Client: The target is a TolC family protein from Pseudomonas: MYVLATTYWIYLTLSQTTLPTAVSPTRRTWPAWARQAYLQVTNGMSQYQALKQALNSSQINLDAVTHGFAAGSRINTDVLDAQQKVTDTQQRLAQQRYAILMAQLHLLASTGNLSDARLRDISHTLN

The starting design is an 84-residue minibinder: SEKLALLKKALELFKAAVEAPDFDTGLEAASEGFLTLIEALALEDDDADSEEQRETLEEVFETGIEANIKLFKENAEEEAENNQ

Folding the sequences together gives this model.
Amino acid sequence: MYVLATTYWIYLTLSQTTLPTAVSPTRRTWPAWARQAYLQVTNGMSQYQALKQALNSSQINLDAVTHGFAAGSRINTDVLDAQQKVTDTQQRLAQQRYAILMAQLHLLASTGNLSDARLRDISHTLN
Amino acid sequence: SEKLALLKKALELFKAAVEAPDFDTGLEAASEGFLTLIEALALEDDDADSEEQRETLEEVFETGIEANIKLFKENAEEEAENNQ
């Protein structure tokens, strides 16, 4: 993440050749917390989408191997291997979902007007 | 003002996340809402709309928290189903 943020900064600095007429600040002028948060969300969502794709592919493979086993063209270890891949991917996806939600909640807490009572409500939901 | 427009966009995205029919749609809407909120917070305030900006920002935070809580609950329910 840090390397990508640094590369993004350099690119934005080098591309400044024309002043826009009606614009917000470019991302290169954002506070460090904002750039870091933006990259965290975009990278987290990219990884989430990749894991969704991997889960879908692993489920399709499990279905195919299961049909092959029932038809006698696959052995029991093929089914077990496919099942393990699905389970592993499901665990990774669940971990990524939780990581995204925690990161978003922390960003809301750090940038918003949250009371102690509100934070307690969120803590109870997480437990 | 551009900041106010971004705040209203973030609010609509968080409302869409609260109303989403499934976890994936809700998470995508909430994440887009977060990206929009970050862009809005990077802008300087507009004196002409300061009160409306403050009120909209409060709604964005409240709705964003509501969306997050809903998504946490849905994720926990999905994990329970997958473990059965």

Where do they meet?

Consultant: Binder helices 2 and 3 lie against a mostly helical, largely hydrophobic surface that also carries target Lys52 and Arg97. All structures and binding changes here are computed predictions, unconfirmed by measurement.

Client: Binder Ile38 rests against target Trp30, Ala34, Ala37 and Tyr38. Claim: I38K binds better than our starting baseline. Agree or disagree?

Consultant: Disagree; it is predicted to bind worse. No reliable pose emerges, but this nonpolar patch probably disfavors a charge.

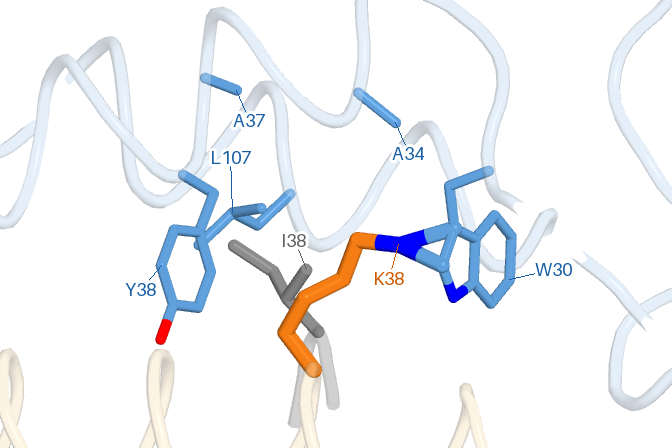
I38K near target Trp30, Ala34 and Tyr38, with the old side chain gray, the new orange and target residues blue. In every panel, a dashed line is a polar contact in that particular model; only those that persist from model to model count as bonds in the text.

Client: Binder Asn68 grazes target Leu101, Gln104 and Leu105. How would N68S fare?

Consultant: Likely on par with the baseline, which stays. Serine brushes only Gln104, suggesting those light contacts matter little here.

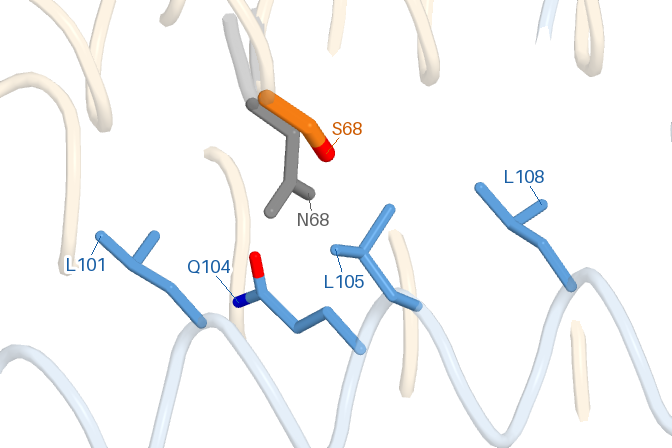
N68S near target Leu101, Gln104 and Leu105.

Client: Binder Leu35 contacts target Tyr38, Val41 and Thr42, Ile69 meets target Thr125, and Glu78 pairs with target Arg97. Should L35F+I69L+E78D keep, gain or lose binding?

Consultant: It is expected to lose binding, and its placement is uncertain. Phenylalanine may crowd its site, or aspartate fall short of Arg97, but neither is tested alone.

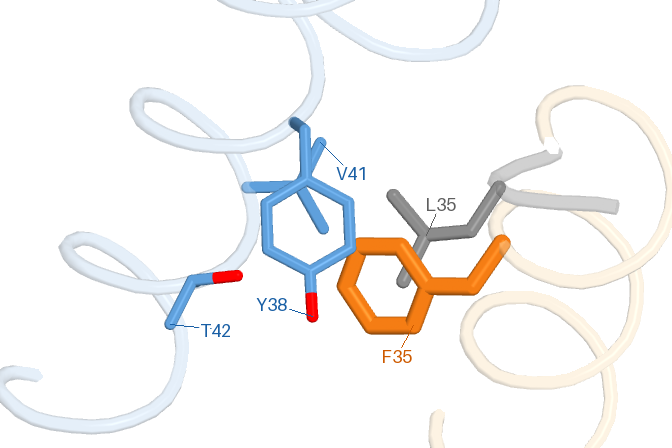
L35F near target Tyr38, Val41 and Thr42.

Client: Binder Asp24 hydrogen-bonds to target Tyr48 and forms salt bridges with Lys52 and Arg97. Does D24F retain less affinity than the baseline?

Consultant: Yes, less is predicted, with no dependable pose. Phenylalanine cannot pair with those positive charges, which probably explains the loss.

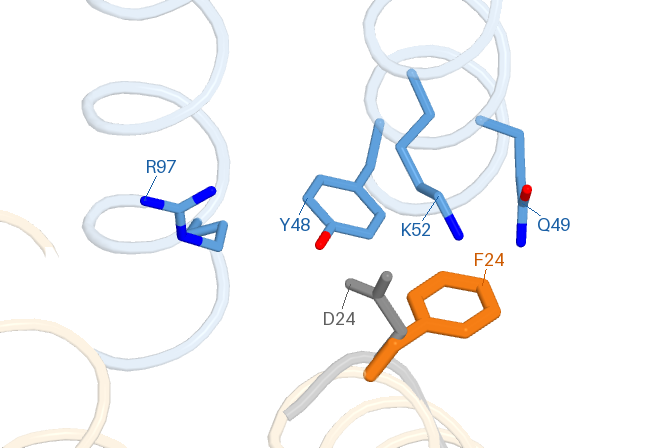
D24F near target Tyr48, Lys52 and Arg97.

Client: Binder Phe23 lies against target Arg97 and Leu101, Ser31 touches target Met45 and hydrogen-bonds to Gln104, and Gly64 has no regular partner. How does F23Y+S31L+G64F affect the bound state?

Consultant: It is predicted to be destabilised, with the geometry unresolved. All three residues grow, so crowding is plausible.

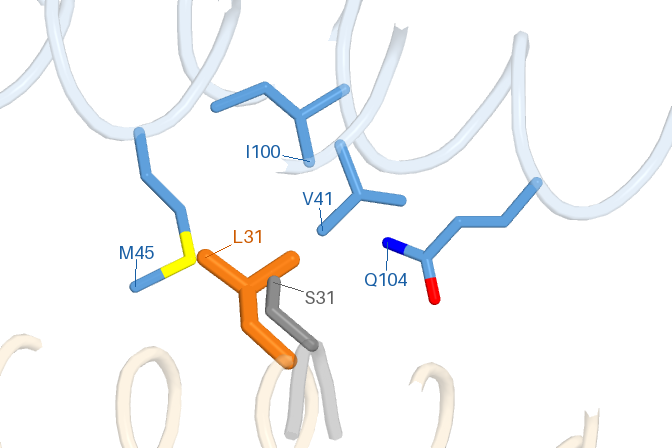
S31L near target Met45, Ile100 and Gln104.

Client: Binder Leu27 contacts target Met45, Tyr48 and Ile100, Phe61 meets target Leu108, and Glu78 pairs with target Arg97. Claim: L27P+F61L+E78Y binds better. Agree?

Consultant: Disagree; predicted binding is worse, without a trustworthy pose. Proline may disrupt helix 2, though the other substitutions could contribute.

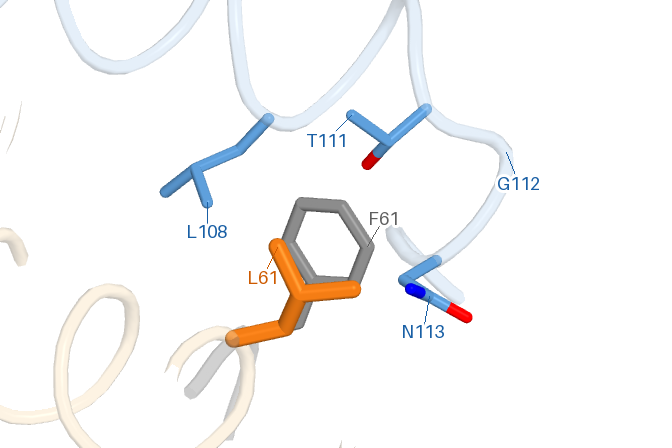
F61L near target Leu108, Thr111 and Gly112.

Client: Back to binder Asp24, partner of target Tyr48, Lys52 and Arg97. How would D24Q fare?

Consultant: Likely worse than the baseline, with no convincing placement. Glutamine can still hydrogen-bond, so polarity alone seems insufficient; the negative charge probably matters.

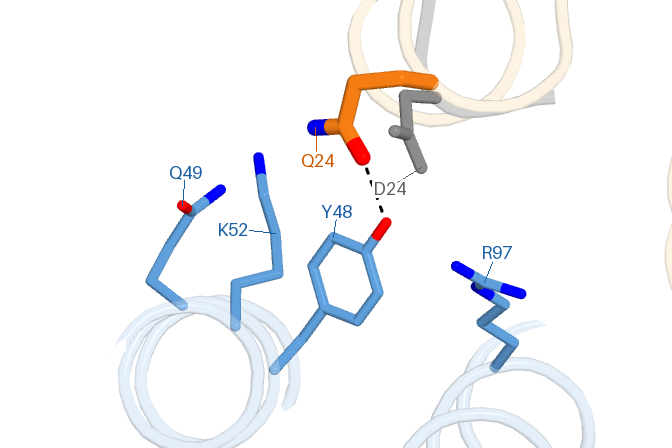
D24Q near target Tyr48, Lys52 and Arg97.

Client: Binder Phe61 leans on target Leu108. Should F61H keep, gain or lose binding?

Consultant: A large gain is predicted, making this the new baseline. His61 sits against target Thr111 and Gly112 and hydrogen-bonds to Thr111, while binder Asn68 gains a bond to target Leu101's backbone. A polar ring seems to suit this helix end, despite two salt bridges disappearing elsewhere.

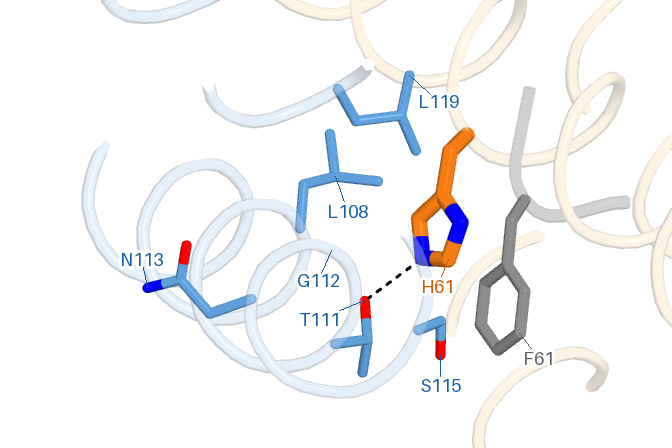
F61H near target Leu108, Thr111 and Gly112.

Client: Binder Ile38 now touches target Ala34, Ala37, Tyr38 and Leu107; binder Glu58 has no lasting contact. Does I38K+E58Q retain less affinity?

Consultant: Yes, far less is predicted, and no clear pose emerges. Lysine among nonpolar residues is the likely cause, since I38K also loses alone.

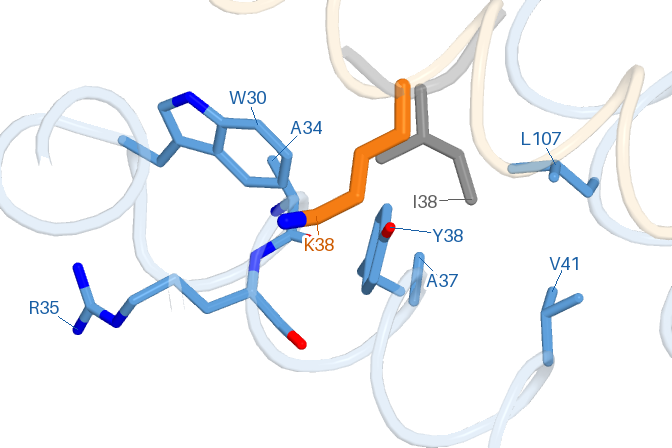
I38K, overlaid on the earlier design's pose, near target Ala34, Tyr38 and Leu107.

Client: Binder Asp46 occupies a loop without steady target contact. How does D46E affect the bound state?

Consultant: It is essentially unaltered in the prediction, so the baseline stays. Glutamate keeps the charge and likewise finds no partner.

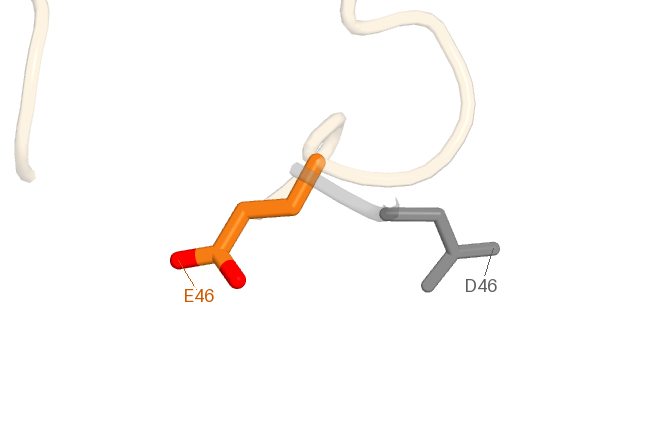
D46E, with no target residue close enough to draw.

Client: Binder Ile65 grazes target Leu108, Leu71 contacts target Leu101, and Phe72 covers target Tyr98, Leu101 and Met102. Claim: I65V+L71V+F72V binds better. Agree?

Consultant: Disagree; it is predicted to bind far worse. Val65 skims target Leu105 and Leu108, Val71 and Val72 reach only Leu101, and binder Asn68 loses its backbone partner. Three valines probably thin the packing and may weaken the helix.

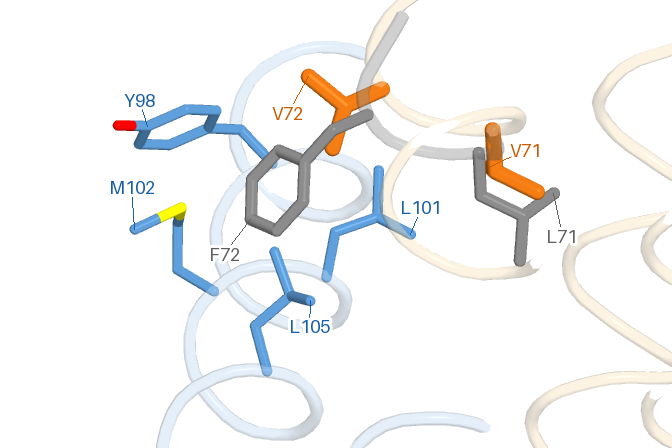
F72V and L71V near target Tyr98, Leu101 and Met102.

Client: Binder Glu39 rests on target Trp30, while binder Leu57 makes no consistent contact. How would E39D+L57H fare?

Consultant: Likely far worse than the baseline. Asp39 trades Trp30 for a salt bridge with target Arg27, and His57 brushes target Thr111. Losing the tryptophan contact may hurt, but so might replacing leucine.

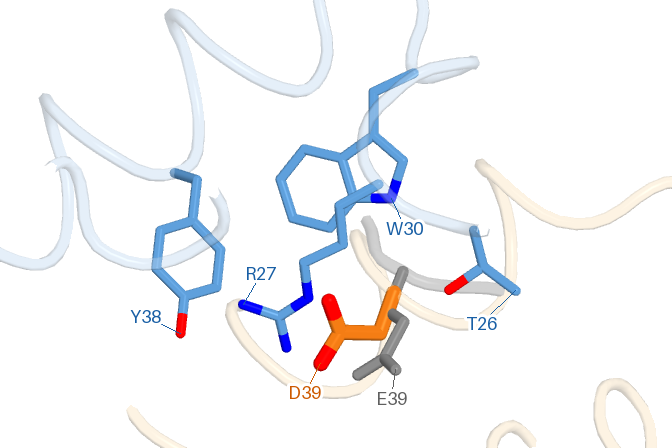
E39D near target Arg27 and Trp30.

Client: With only binder Glu39, that neighbor of target Trp30, replaced, should E39I keep, gain or lose binding?

Consultant: It is expected to lose binding. Isoleucine finds no stable contact. Both shorter replacements miss Trp30, suggesting that glutamate's reach matters.

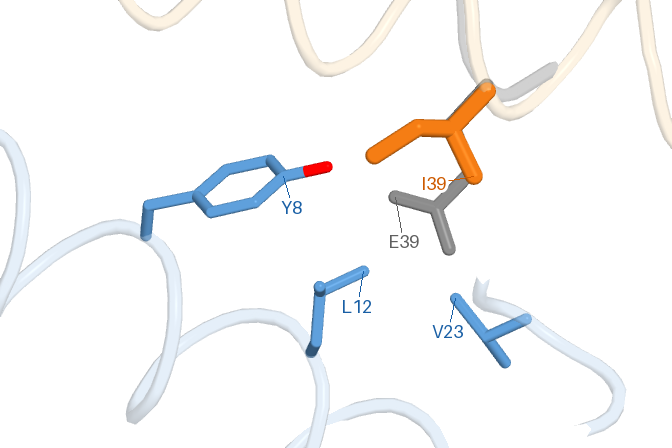
E39I, with the old binder overlaid on the new pose, near target Tyr8, Leu12 and Val23.

Client: Binder Asp24 engages target Tyr48 and Lys52, Ala42 touches target Trp30, and Asn82 has no regular partner. Does D24F+A42M+N82W retain less affinity?

Consultant: Yes, far less is predicted. Yet Phe24 contacts target Tyr48, Gln49 and Lys52; Met42 meets target Trp30, Pro31, Trp33 and Ala34; and Trp82 reaches target Gln90, Leu93 and Ala94. Extra packing apparently cannot replace Asp24's polar bonds, though all three substitutions may contribute.

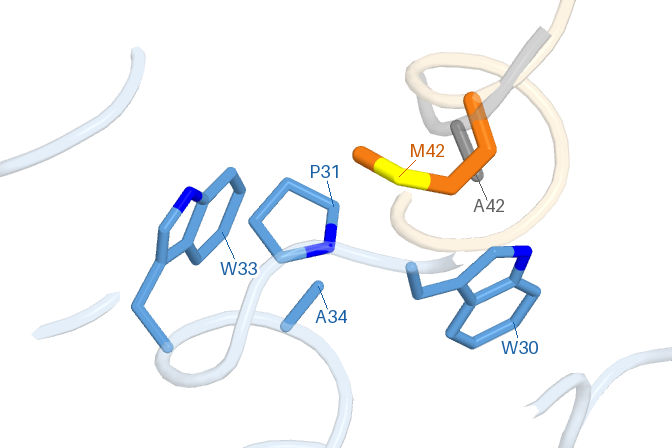
A42M, with the old binder overlaid on the new pose, near target Trp30, Pro31 and Trp33.

Client: Binder Phe34 lies against target Gln104, Leu107 and Leu108. How does F34V affect the bound state?

Consultant: Its predicted stability is about the same, so the baseline stays. Valine keeps Gln104 and Leu107, while binder Ile65 settles onto target Leu108. The ring appears dispensable.

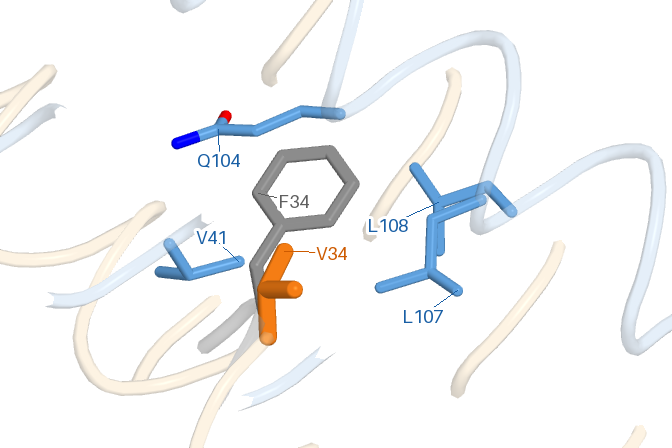
F34V near target Gln104, Leu107 and Leu108.

Client: Take Phe34 again, with those same contacts, plus binder loop residues Asp45 and Asp46, which lack steady partners. Claim: F34T+D45E+D46E binds better. Agree?

Consultant: Agree; it is predicted to bind better and becomes the baseline. Thr34 contacts only target Gln104. Salt bridges return from binder Asp24 and Glu28 to target Arg97 and Lys52 respectively, though two hydrogen bonds disappear elsewhere. A smaller residue may let helix 2 settle differently, but threonine's contribution is not isolated.

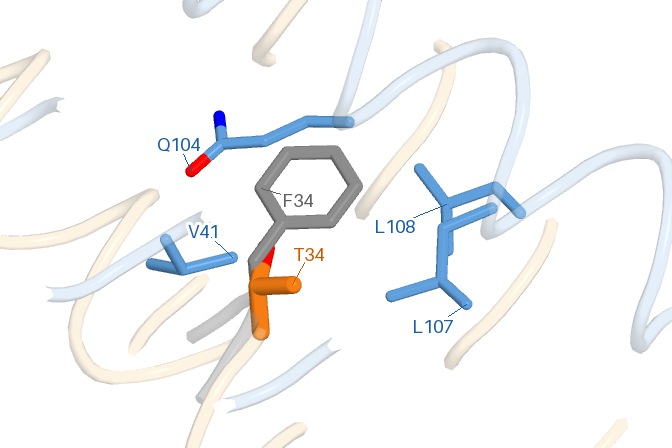
F34T near target Gln104, Leu107 and Leu108.

Client: Binder Phe72 contacts target Tyr98, Leu101, Met102 and Leu126, and binder Glu79 hydrogen-bonds to Tyr98. How would F72L+E79V fare?

Consultant: Likely better, so both substitutions join the baseline. Leu72 keeps Tyr98 and Leu101, Val79 grazes target Ala94, and binder His61 gains a hydrogen bond to target Leu108's backbone. The reduced local contacts do not readily explain the gain.

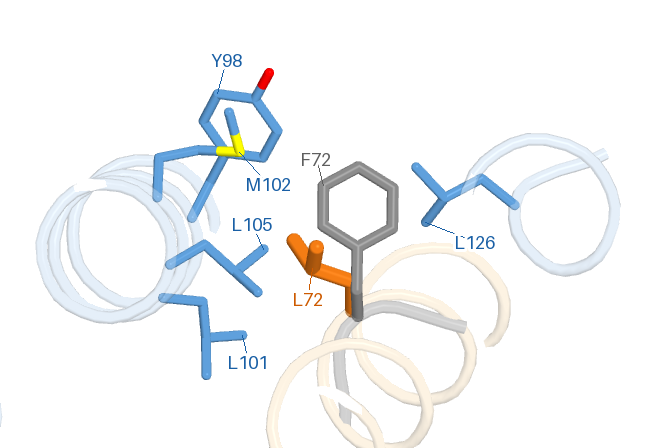
F72L near target Tyr98, Leu101 and Met102.

Client: Binder Asp24 engages target Tyr48, Lys52 and Arg97, and Ala42 touches target Trp30. Should D24P+A42P keep, gain or lose binding?

Consultant: A large loss is predicted. Pro24 merely brushes Tyr48 and Lys52, and Pro42 leaves Trp30 to skim target Ser24. Lost charge pairing and a distorted helix 2 are plausible causes.

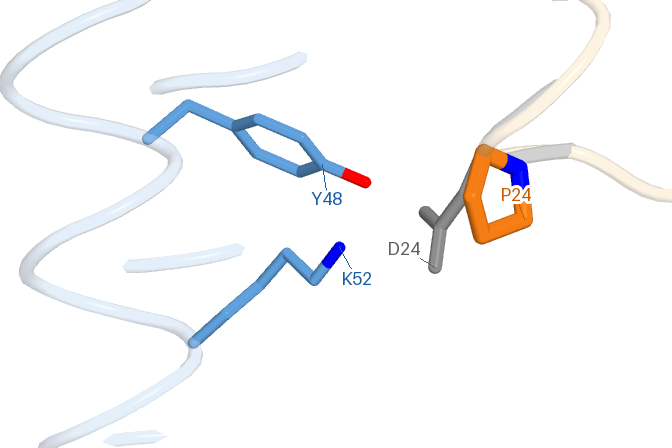
D24P, with the old binder overlaid on the new pose, near target Tyr48 and Lys52.

Client: Which design ranks best overall?

Consultant: The one carrying F34T+D45E+D46E+F61H+F72L+E79V, with a confidently modelled interface and far better predicted binding than the start: SEKLALLKKALELFKAAVEAPDFDTGLEAASEGTLTLIEALALEEEDADSEEQRETLEEVHETGIEANIKLLKENAEEVAENNQ

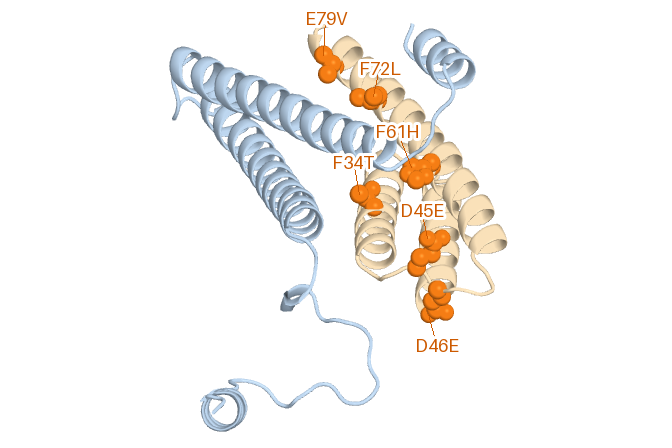
The final complex, target pale blue and binder pale orange, with side chains that differ from the start as orange spheres.

Client: What does this target want from a binder?

Consultant: On helix 2, the predictions favor a negative charge at position 24, facing target Tyr48, Lys52 and Arg97. Binder Phe23, Leu27, Leu35 and Ile38 supply hydrophobic packing, and Glu39 reaches target Trp30. Position 34 can be small.

On helix 3, they favor histidine at 61, hydrogen-bonding around target Thr111, the clearest single gain. Binder Ile65, Leu71 and Leu72 cover the nonpolar stretch around target Leu101 and Leu105, while binder Glu78 pairs with target Arg97.

They disfavor neutralising position 24, lysine at 38 and isoleucine at 39. On evidence from combined substitutions only, they also disfavor prolines in helix 2, trimming positions 65, 71 and 72 to valine, and adding several bulky residues at once.